Mutating a nanobody against a Salmonella chaperone

The starting design was a 114-residue nanobody set against a largely helical surface of a CesD/SycD/LcrH family type III secretion system chaperone from Salmonella enterica. All structures and binding outcomes described here were predicted by computation, not measured.

Target sequence: MINDDNAGLSGVDVDELIKAIHGGATLKTLNGISDEVMDELHNMAYAFYQNEKLDEAIALYRFLYIYDFYNAEYAMGIGAILQLKKQYDKAIDFYALAYALSRHDYRPMFYAGECNLMLGKLIQAKECFKIVKEESDEKSLTDKAEIYLNVINERCGDFKSDEEMKNVHGNE

Starting nanobody, numbered sequentially rather than by an antibody scheme: QVQLVESGGGLVQAGGSLRLSCAASGSISSMSVMGWYRQAPGKQRELVAAITSHGVTAYADSVKGRFTLSRDNAKNTVYLQMNSLKPEDTAVYYCNVQFSSSYWGQGTQVTVSS

Folding the sequences together gives this model.
């Protein structure tokens, strides 16, 4: 990969890039990738995600993630795609990592809450939403978390069994 | 409360290996991220490696290919295998468990002589 020419990568066939990544492109092969090239690859991954080309999107996000673990957006992207693919357990792992890496971003905690809810893990979902409600500065996110908490509590109450909470979730 | 017990640090010559371990006592969330940070004299604490309960890992660029982090959920223990050690790896290594709160070990010294 040429590491200093974004114009070269803006003209690259994205399908061929994805094929190369699936074919075993390594960190060694990609060493020296500029921040500008990383941003272009991220834009491509997001475009695939927006167009519901999830296999292509996740391949690029996994590549970006392996190259730069410090950028929590890449782990977030993987989590989001796995959530859309209904692989909620796996999505939660990537959201947990994104949260640990970002420290100030509560979006991964909120999305982990949604994934736990879909799995019928209501105690874990409530824990996630409580953390968002109590610690996030983003009102839109805390408002959404409070809505989830109110719905869970209204349907199940604090003293209802885990079985009842699971049944409410599972009937959706 | 979570308590972390670290072991395995010490003095080693460049090119050598060390294995750090960290056992968490108490209840930790299945969503917790465990790992290691390090702090060299006069520098800020930096991430070395992190691992989720299902084995998703993250590594600092400076240690990729040389360090391997693994996790035993039954024992709430993480292991950091450090190979091909360099003098630049000299630091105090801190175990970390993070979910809603962050818990830190006491630190273990790793010294790599040239």
């Amino acid at each position: 990969m040429i590491n200093d020419d974004n114009a070269g990568l803006s003209g690259v066939d994205v399908d061929e890039l994805i094929k190369a990544i699936h074919g075993g492109a390594t960190l060694k092969t990609l060493n020296g990738i500029s921040d500008e090239v990383m941003d272009e690859l991220h834009n491509m991954a997001y475009a695939f995600y927006q167009n519901e080309k999830l296999d292509e999107a996740i391949a690029l996000y996994r590549f970006l993630y392996i190259y730069d673990f410090y950028n929590a957006e890449y782990a977030m992207g993987i989590g989001a795609i796995l959530q859309l693919k209904k692989q909620y357990d796996k999505a939660i792992d990537f959201y947990a990592l994104a949260y640990a890496l970002s420290r100030h971003d509560y979006r991964p905690m909120f999305y982990a809450g949604e994934c736990n809810l879909m799995l019928g893990k209501l105690i874990q979902a409530k824990e996630c939403f409580k953390i968002v409600k109590e610690e996030s500065d983003e009102k839109s996110l805390t408002d959404k978390a409070e809505i989830y908490l109110n719905v869970i509590n209204e349907r199940c109450g604090d003293f209802k069994s885990d079985e009842e909470m699971k049944n409410v979730h599972g009937n959706e | 409360q979570v308590q972390l017990v670290e072991s395995g640090g010490g003095l080693v010559q460049a090119g050598g290996s060390l294995r750090l371990s960290c056992a968490a006592s108490g209840s930790i969330s299945s969503m917790s991220v465990m790992g290691w940070y390090r702090q060299a004299p006069g520098k800020q604490r930096e991430l070395v490696a992190a691992i989720t309960s299902h084995g998703v890992t993250a590594y600092a660029d400076s240690v990729k290919g040389r360090f391997t982090l693994s996790r035993d959920n039954a024992k709430n223990t993480v292991y950091l295998q450090m190979n091909s050690l360099k003098p630049e790896d000299t630091a105090v290594y801190y175990c970390n468990v993070q979910f809603s709160s962050s818990y830190w070990g006491q630190g273990t010294q790793v010294t790599v002589s040239s």

In the nanobody's CDR1, Met31 lay against target Ile92 and Cys128, and Val33 against Ala96, Leu97 and Ala100. CDR2 gathered around target Asp93: Thr52 and His54 hydrogen-bonded to it, while Val56 touched it and Phe94. Binder Ala58 met target Phe69 and Leu97, with framework contacts nearby. In CDR3, Gln98 rested on target Ala100, Phe99 on Met109, Glu127 and Ile131, and Ser100 on Ile131. Each mutant was built from and compared with the incumbent, the best design so far. Mutations always refer to the nanobody.

The first mutant combined Val33Ile, Val56Thr and Phe99Trp, and predicted binding was much weaker. It could not be placed reliably on the target. Larger side chains at 33 and 99 may have crowded their sites, or a hydroxyl at 56 may have suited target Phe94 poorly.

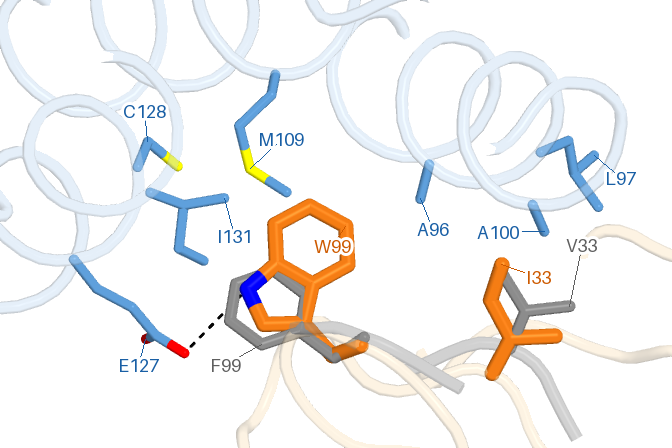
Phe99Trp and Val33Ile near target Ala96, Leu97, Met109 and Ile131, with old side chains gray, new ones orange and target residues blue. Only one of the repeated predictions is pictured each time, with dashes for its possible hydrogen bonds; the text follows the consensus of the predictions, so the two can differ.

Ser53Tyr was predicted to bind much more tightly and became the incumbent. Both serine and tyrosine only grazed target Asp93, so the contacts did not explain the gain.

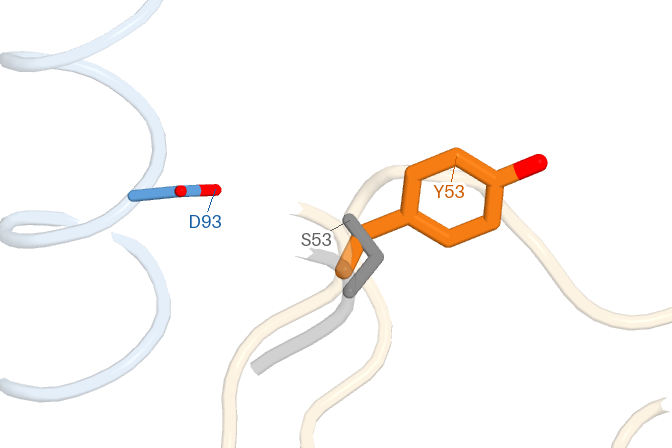
Ser53Tyr beside target Asp93.

Thr52Arg, Gly55Ala and Ser100Ile together were expected to reduce affinity sharply, and gave no dependable pose. Thr52 had offered target Asp93 a short-range hydrogen bond. Arginine has a complementary charge but may have been too long, although the other mutations could also have been responsible.

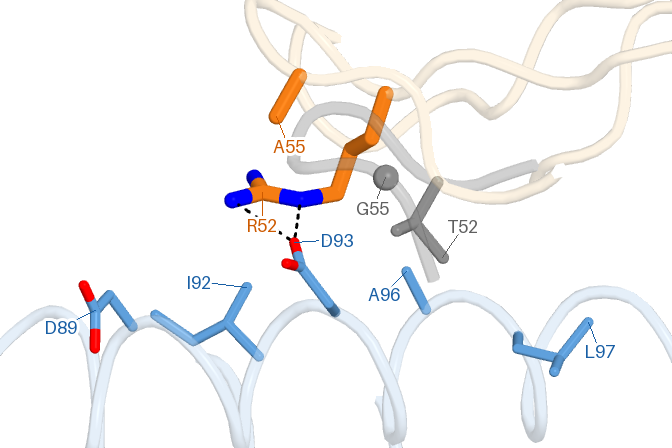
Thr52Arg and Gly55Ala near target Asp89, Asp93 and Leu97.

With Val33Ile, Thr52Arg and His54Gly, predicted binding was again far weaker and the placement uncertain. This mutant replaced both the threonine and the histidine that had hydrogen-bonded to target Asp93, plausibly undoing a polar anchor, while adding bulk opposite target Ala96 and Ala100.

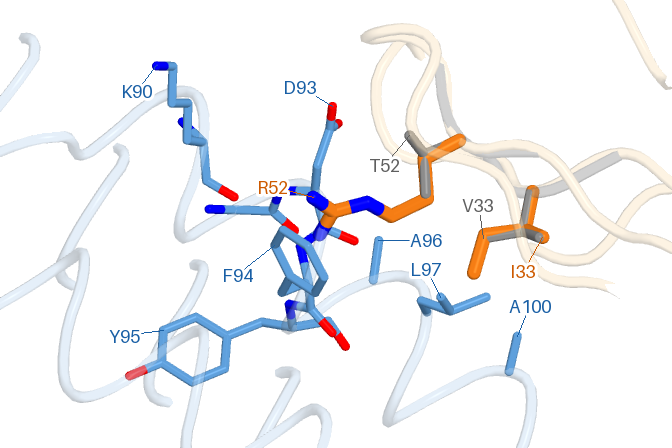
Thr52Arg and Val33Ile, laid onto the incumbent's pose, near target Asp93, Ala96 and Ala100.

The Val56Ile and Ser100Arg mutant was predicted to bind much more weakly. Ile56 kept valine's contacts with target Asp93 and Phe94, and Arg100 stayed on target Ile131 while adding a salt bridge to Glu127. Nothing in these contacts accounted for the loss, a reminder that a new salt bridge need not improve a design.

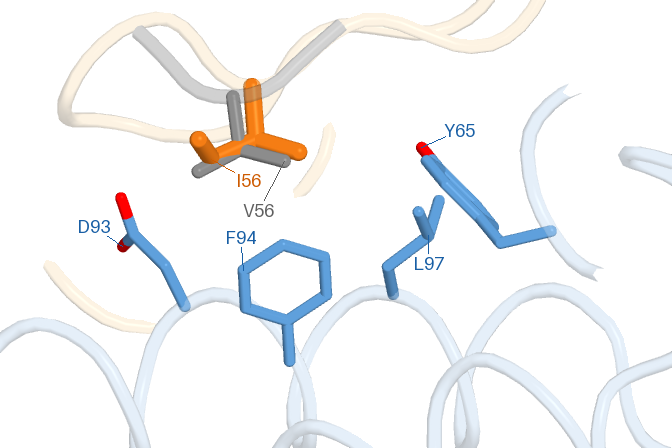
Val56Ile among target Tyr65, Asp93, Phe94 and Leu97.

Pairing Ala58Lys with Ser100Arg also made predicted binding far weaker. Lys58 left target Leu97 to lie against Phe69 and hydrogen-bond to its backbone. Arg100 formed salt bridges with target Glu134 and Glu135, and binder Met31 gained target Ala96 and Met109. These additions apparently failed to offset some other cost.

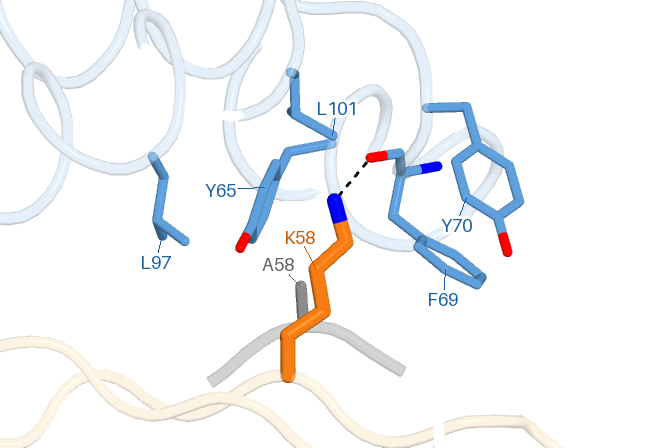
Ala58Lys near target Phe69, Tyr70 and Leu97.

Ala58Lys alone was expected to reduce affinity greatly. It again traded target Leu97 for Phe69, while binder Met31 moved from target Cys128 to Ala96 and Met109. Lysine was thus enough to do harm in this background, perhaps because a long, charged chain fitted poorly where a methyl group had met leucine.

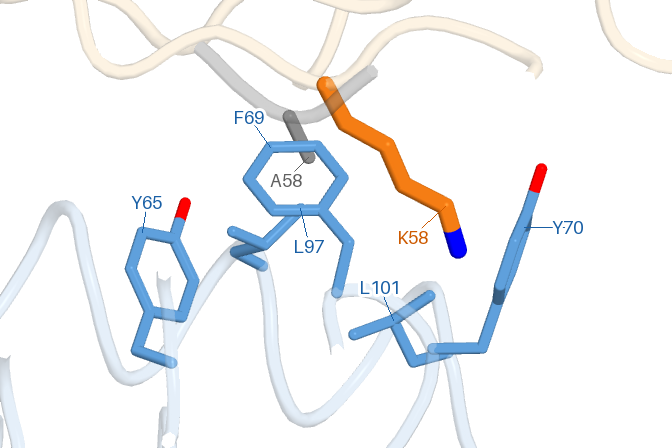
Ala58Lys with target Tyr65, Phe69, Leu97 and Leu101.

Thr52Asp, Tyr59His and Phe99Leu gave much weaker predicted binding, with no trustworthy pose. Aspartate would bring a negative charge beside target Asp93, and leucine would offer less surface to target Met109 and Ile131. Binder Tyr59 had only brushed target Phe69.

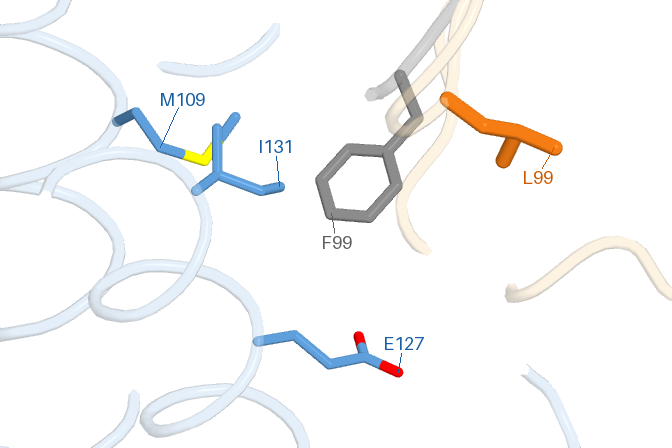
Phe99Leu, laid onto the incumbent's pose, near target Met109, Glu127 and Ile131.

Gln98Ile was predicted to bind more weakly. Either side chain touched target Ala100, and binder Leu47 even regained a backbone hydrogen bond to target Tyr70. The contacts left the loss unexplained, though isoleucine's branching near the backbone may have fitted less well.

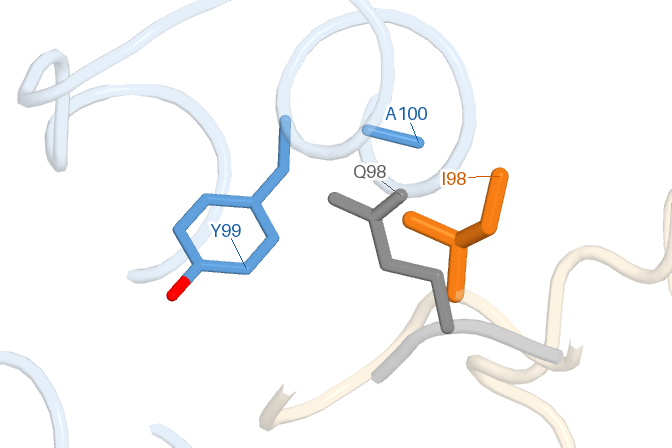
Gln98Ile beside target Tyr99 and Ala100.

Gln98Lys left predicted binding essentially unchanged, so glutamine stayed. Lysine preserved the contact with target Ala100. Taken with the isoleucine result, this suggested a preference for a flexible chain with a polar tip.

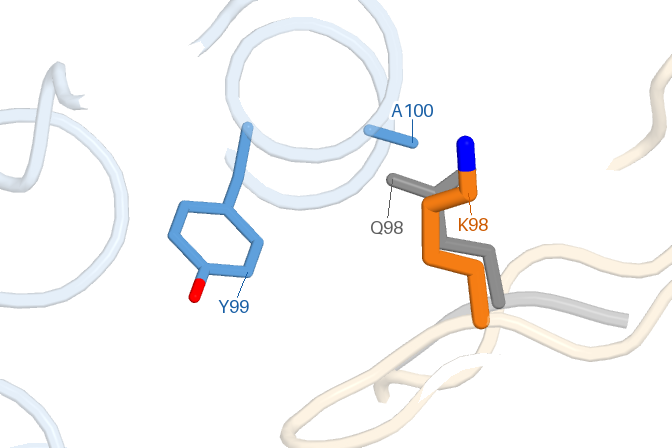
Gln98Lys beside target Tyr99 and Ala100.

For Met31Lys with Thr52Tyr, predicted binding was far weaker, and no reliable complex emerged. Lysine would put a charge against nonpolar target Ile92 and Cys128, and tyrosine a bulky ring where threonine had bonded to Asp93. Either could have been disruptive.

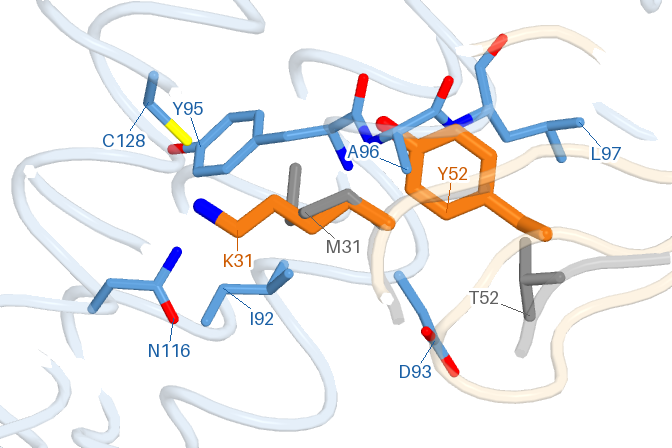
Met31Lys and Thr52Tyr, laid onto the incumbent's pose, near target Ile92, Asp93 and Cys128.

Thr52Asp by itself was expected to reduce affinity severely, and it too lacked a credible pose. This isolated position 52 as sensitive. The likely reason was that a hydrogen-bond donor to target Asp93 had become a carboxylate that would repel it.

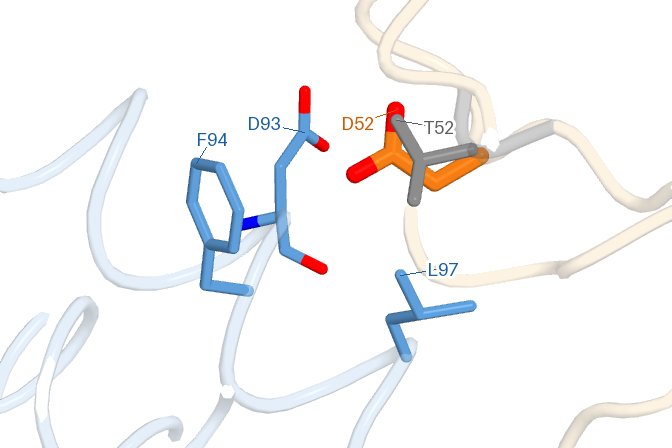
Thr52Asp, laid onto the incumbent's pose, near target Asp93, Phe94 and Leu97.

Ser101Arg with Ser102Gln was expected to enhance affinity, and both were carried forward. Neither CDR3 position held a consistent target contact before or after. Framework Lys64 gained a hydrogen bond to the backbone of target Tyr67, so the benefit may have been indirect.

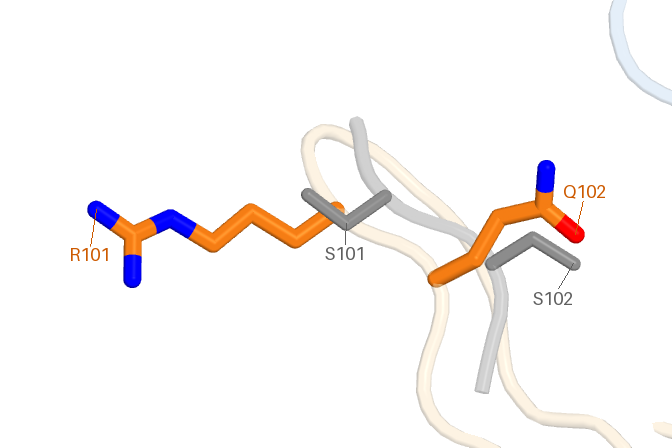
Ser101Arg and Ser102Gln, with no target residue close enough to draw.

Ser30Asn, Ala58Lys and Ser100Arg together made predicted binding stronger, and this mutant became the incumbent. The nanobody shifted on the target. Whereas Ser30 had skimmed target Asp93, Asn30 hydrogen-bonded to Asn116 and, through its backbone, to Gln124, which also bonded to binder Ser29. Binder Met31 exchanged target Gln124 and Cys128 for Tyr95 and Ala96. Lys58 kept target Phe69 but lost Leu97, and Arg100 formed salt bridges with target Glu134 and Glu135.

The Ala58Lys and Ser100Arg pair had fared badly before, which made Asn30 a plausible source of the gain. It was never introduced alone, however, and the background now included Arg101 and Gln102.

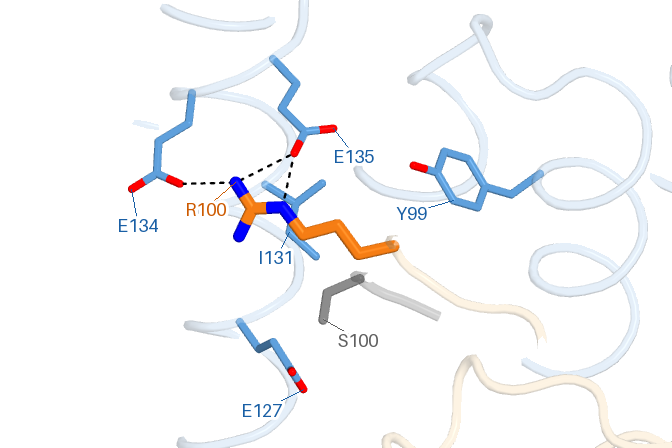
Ser100Arg near target Glu127, Ile131, Glu134 and Glu135.

Gln102Asn made no appreciable difference to predicted binding and was not kept. The shorter amide gave up a glancing contact with target Arg103, and binder Ser29 lost its hydrogen bond to target Gln124, suggesting that neither interaction was essential.

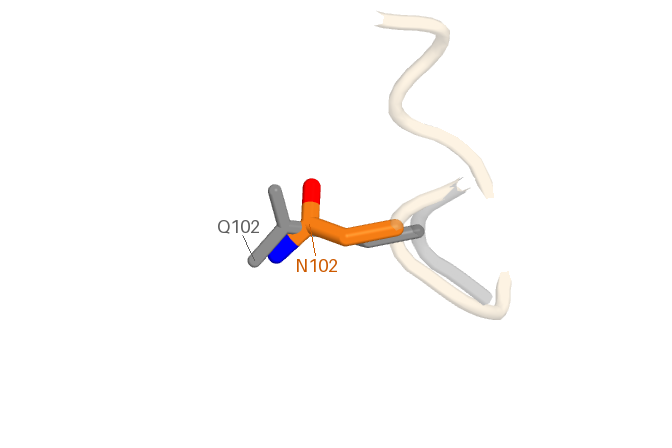
Gln102Asn, with the incumbent laid onto the mutant's pose and no target residue close enough to draw.

Asn30Tyr was predicted to bind far more weakly. Tyrosine reached target Lys121 and still touched Gln124, but asparagine's hydrogen bonds to Asn116 and Gln124 disappeared. The pose moved, taking binder Met31 off target Tyr95, and new contacts with target Tyr65, Phe69 and Ala100 did not compensate. A compact amide seemed to suit this polar site better than a large ring.

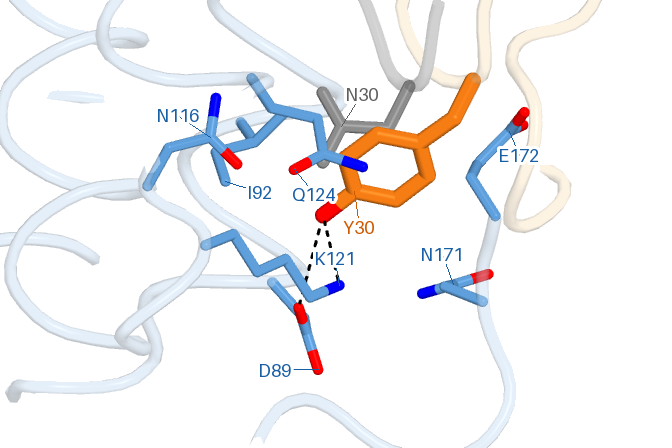
Asn30Tyr near target Asn116, Lys121 and Gln124.

With Met31Thr, Lys58Met and Phe99Met, predicted binding was weaker. Met31 had spanned target Ile92, Tyr95, Ala96, Met109 and Ala112, whereas threonine reached only Met109. Methionine at 99 lost the ring's contacts with target Met109, Glu127 and Ile131, merely brushing target Tyr99. Met58 added target Leu97, but the lost nonpolar packing probably outweighed it.

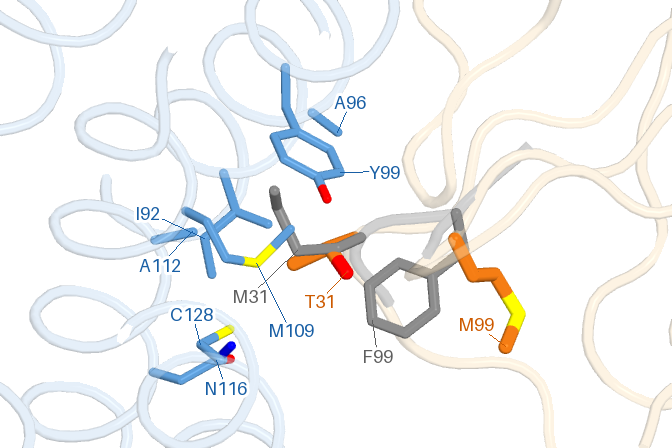
Met31Thr and Phe99Met near target Ile92, Tyr99, Met109 and Ala112.

The reversion Arg100Ser left predicted binding about level, and the incumbent kept arginine. Serine still touched target Ile131 but could not form the salt bridges to Glu134 and Glu135, so those apparently contributed little. Exposed charge pairs often gain little over their interactions with water.

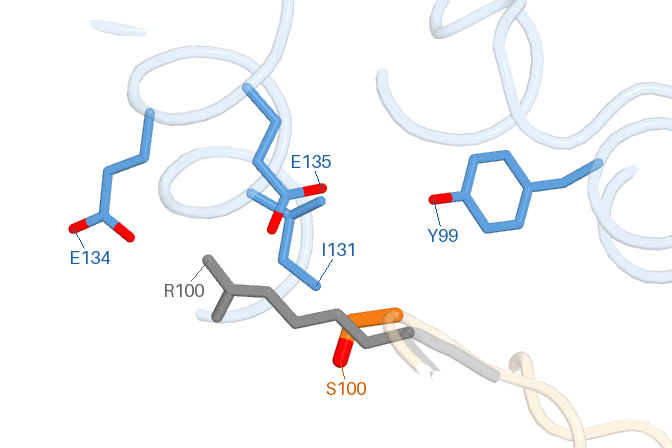
Arg100Ser near target Ile131, Glu134 and Glu135.

The best design overall carried Ser30Asn, Ser53Tyr, Ala58Lys, Ser100Arg, Ser101Arg and Ser102Gln. It had a confidently modelled interface and was predicted to bind much more tightly than the starting nanobody.

Final sequence: QVQLVESGGGLVQAGGSLRLSCAASGSISNMSVMGWYRQAPGKQRELVAAITYHGVTKYADSVKGRFTLSRDNAKNTVYLQMNSLKPEDTAVYYCNVQFRRQYWGQGTQVTVSS

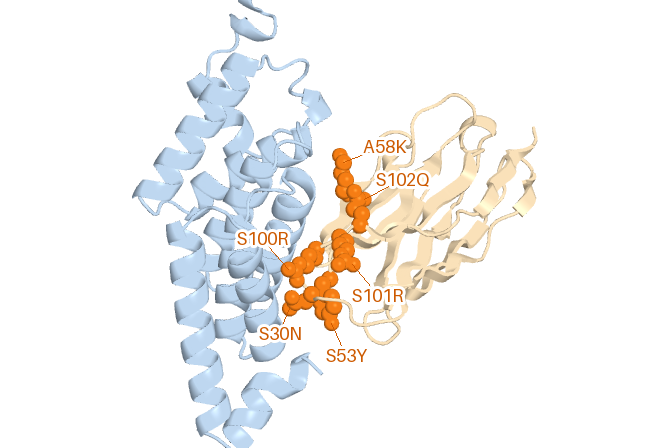
The final complex, with the target pale blue, the nanobody pale orange and side chains that differ from the start as orange spheres.

The predictions favored a polar anchor flanked by nonpolar packing. Target Asp93 was best served by binder Thr52 and His54, with a small, neutral hydrogen-bond donor at 52. Aspartate there was disfavored, as was every combination containing arginine or tyrosine at that position. Binder Met31, Val33, Val56 and Phe99 supplied the hydrophobic surface, and mutants that changed their size or polarity all lost ground, though none of these positions was tested alone. At 30, facing target Asn116 and Gln124, a small amide was preferred to a bulky ring. At 98, glutamine or lysine was preferred to isoleucine.

The predictions also favored binder Tyr53 and the Arg101 and Gln102 pair, for reasons their contacts did not reveal. They gave little reason to pursue salt bridges from position 100, and accepted Lys58 only in the later background that included Asn30.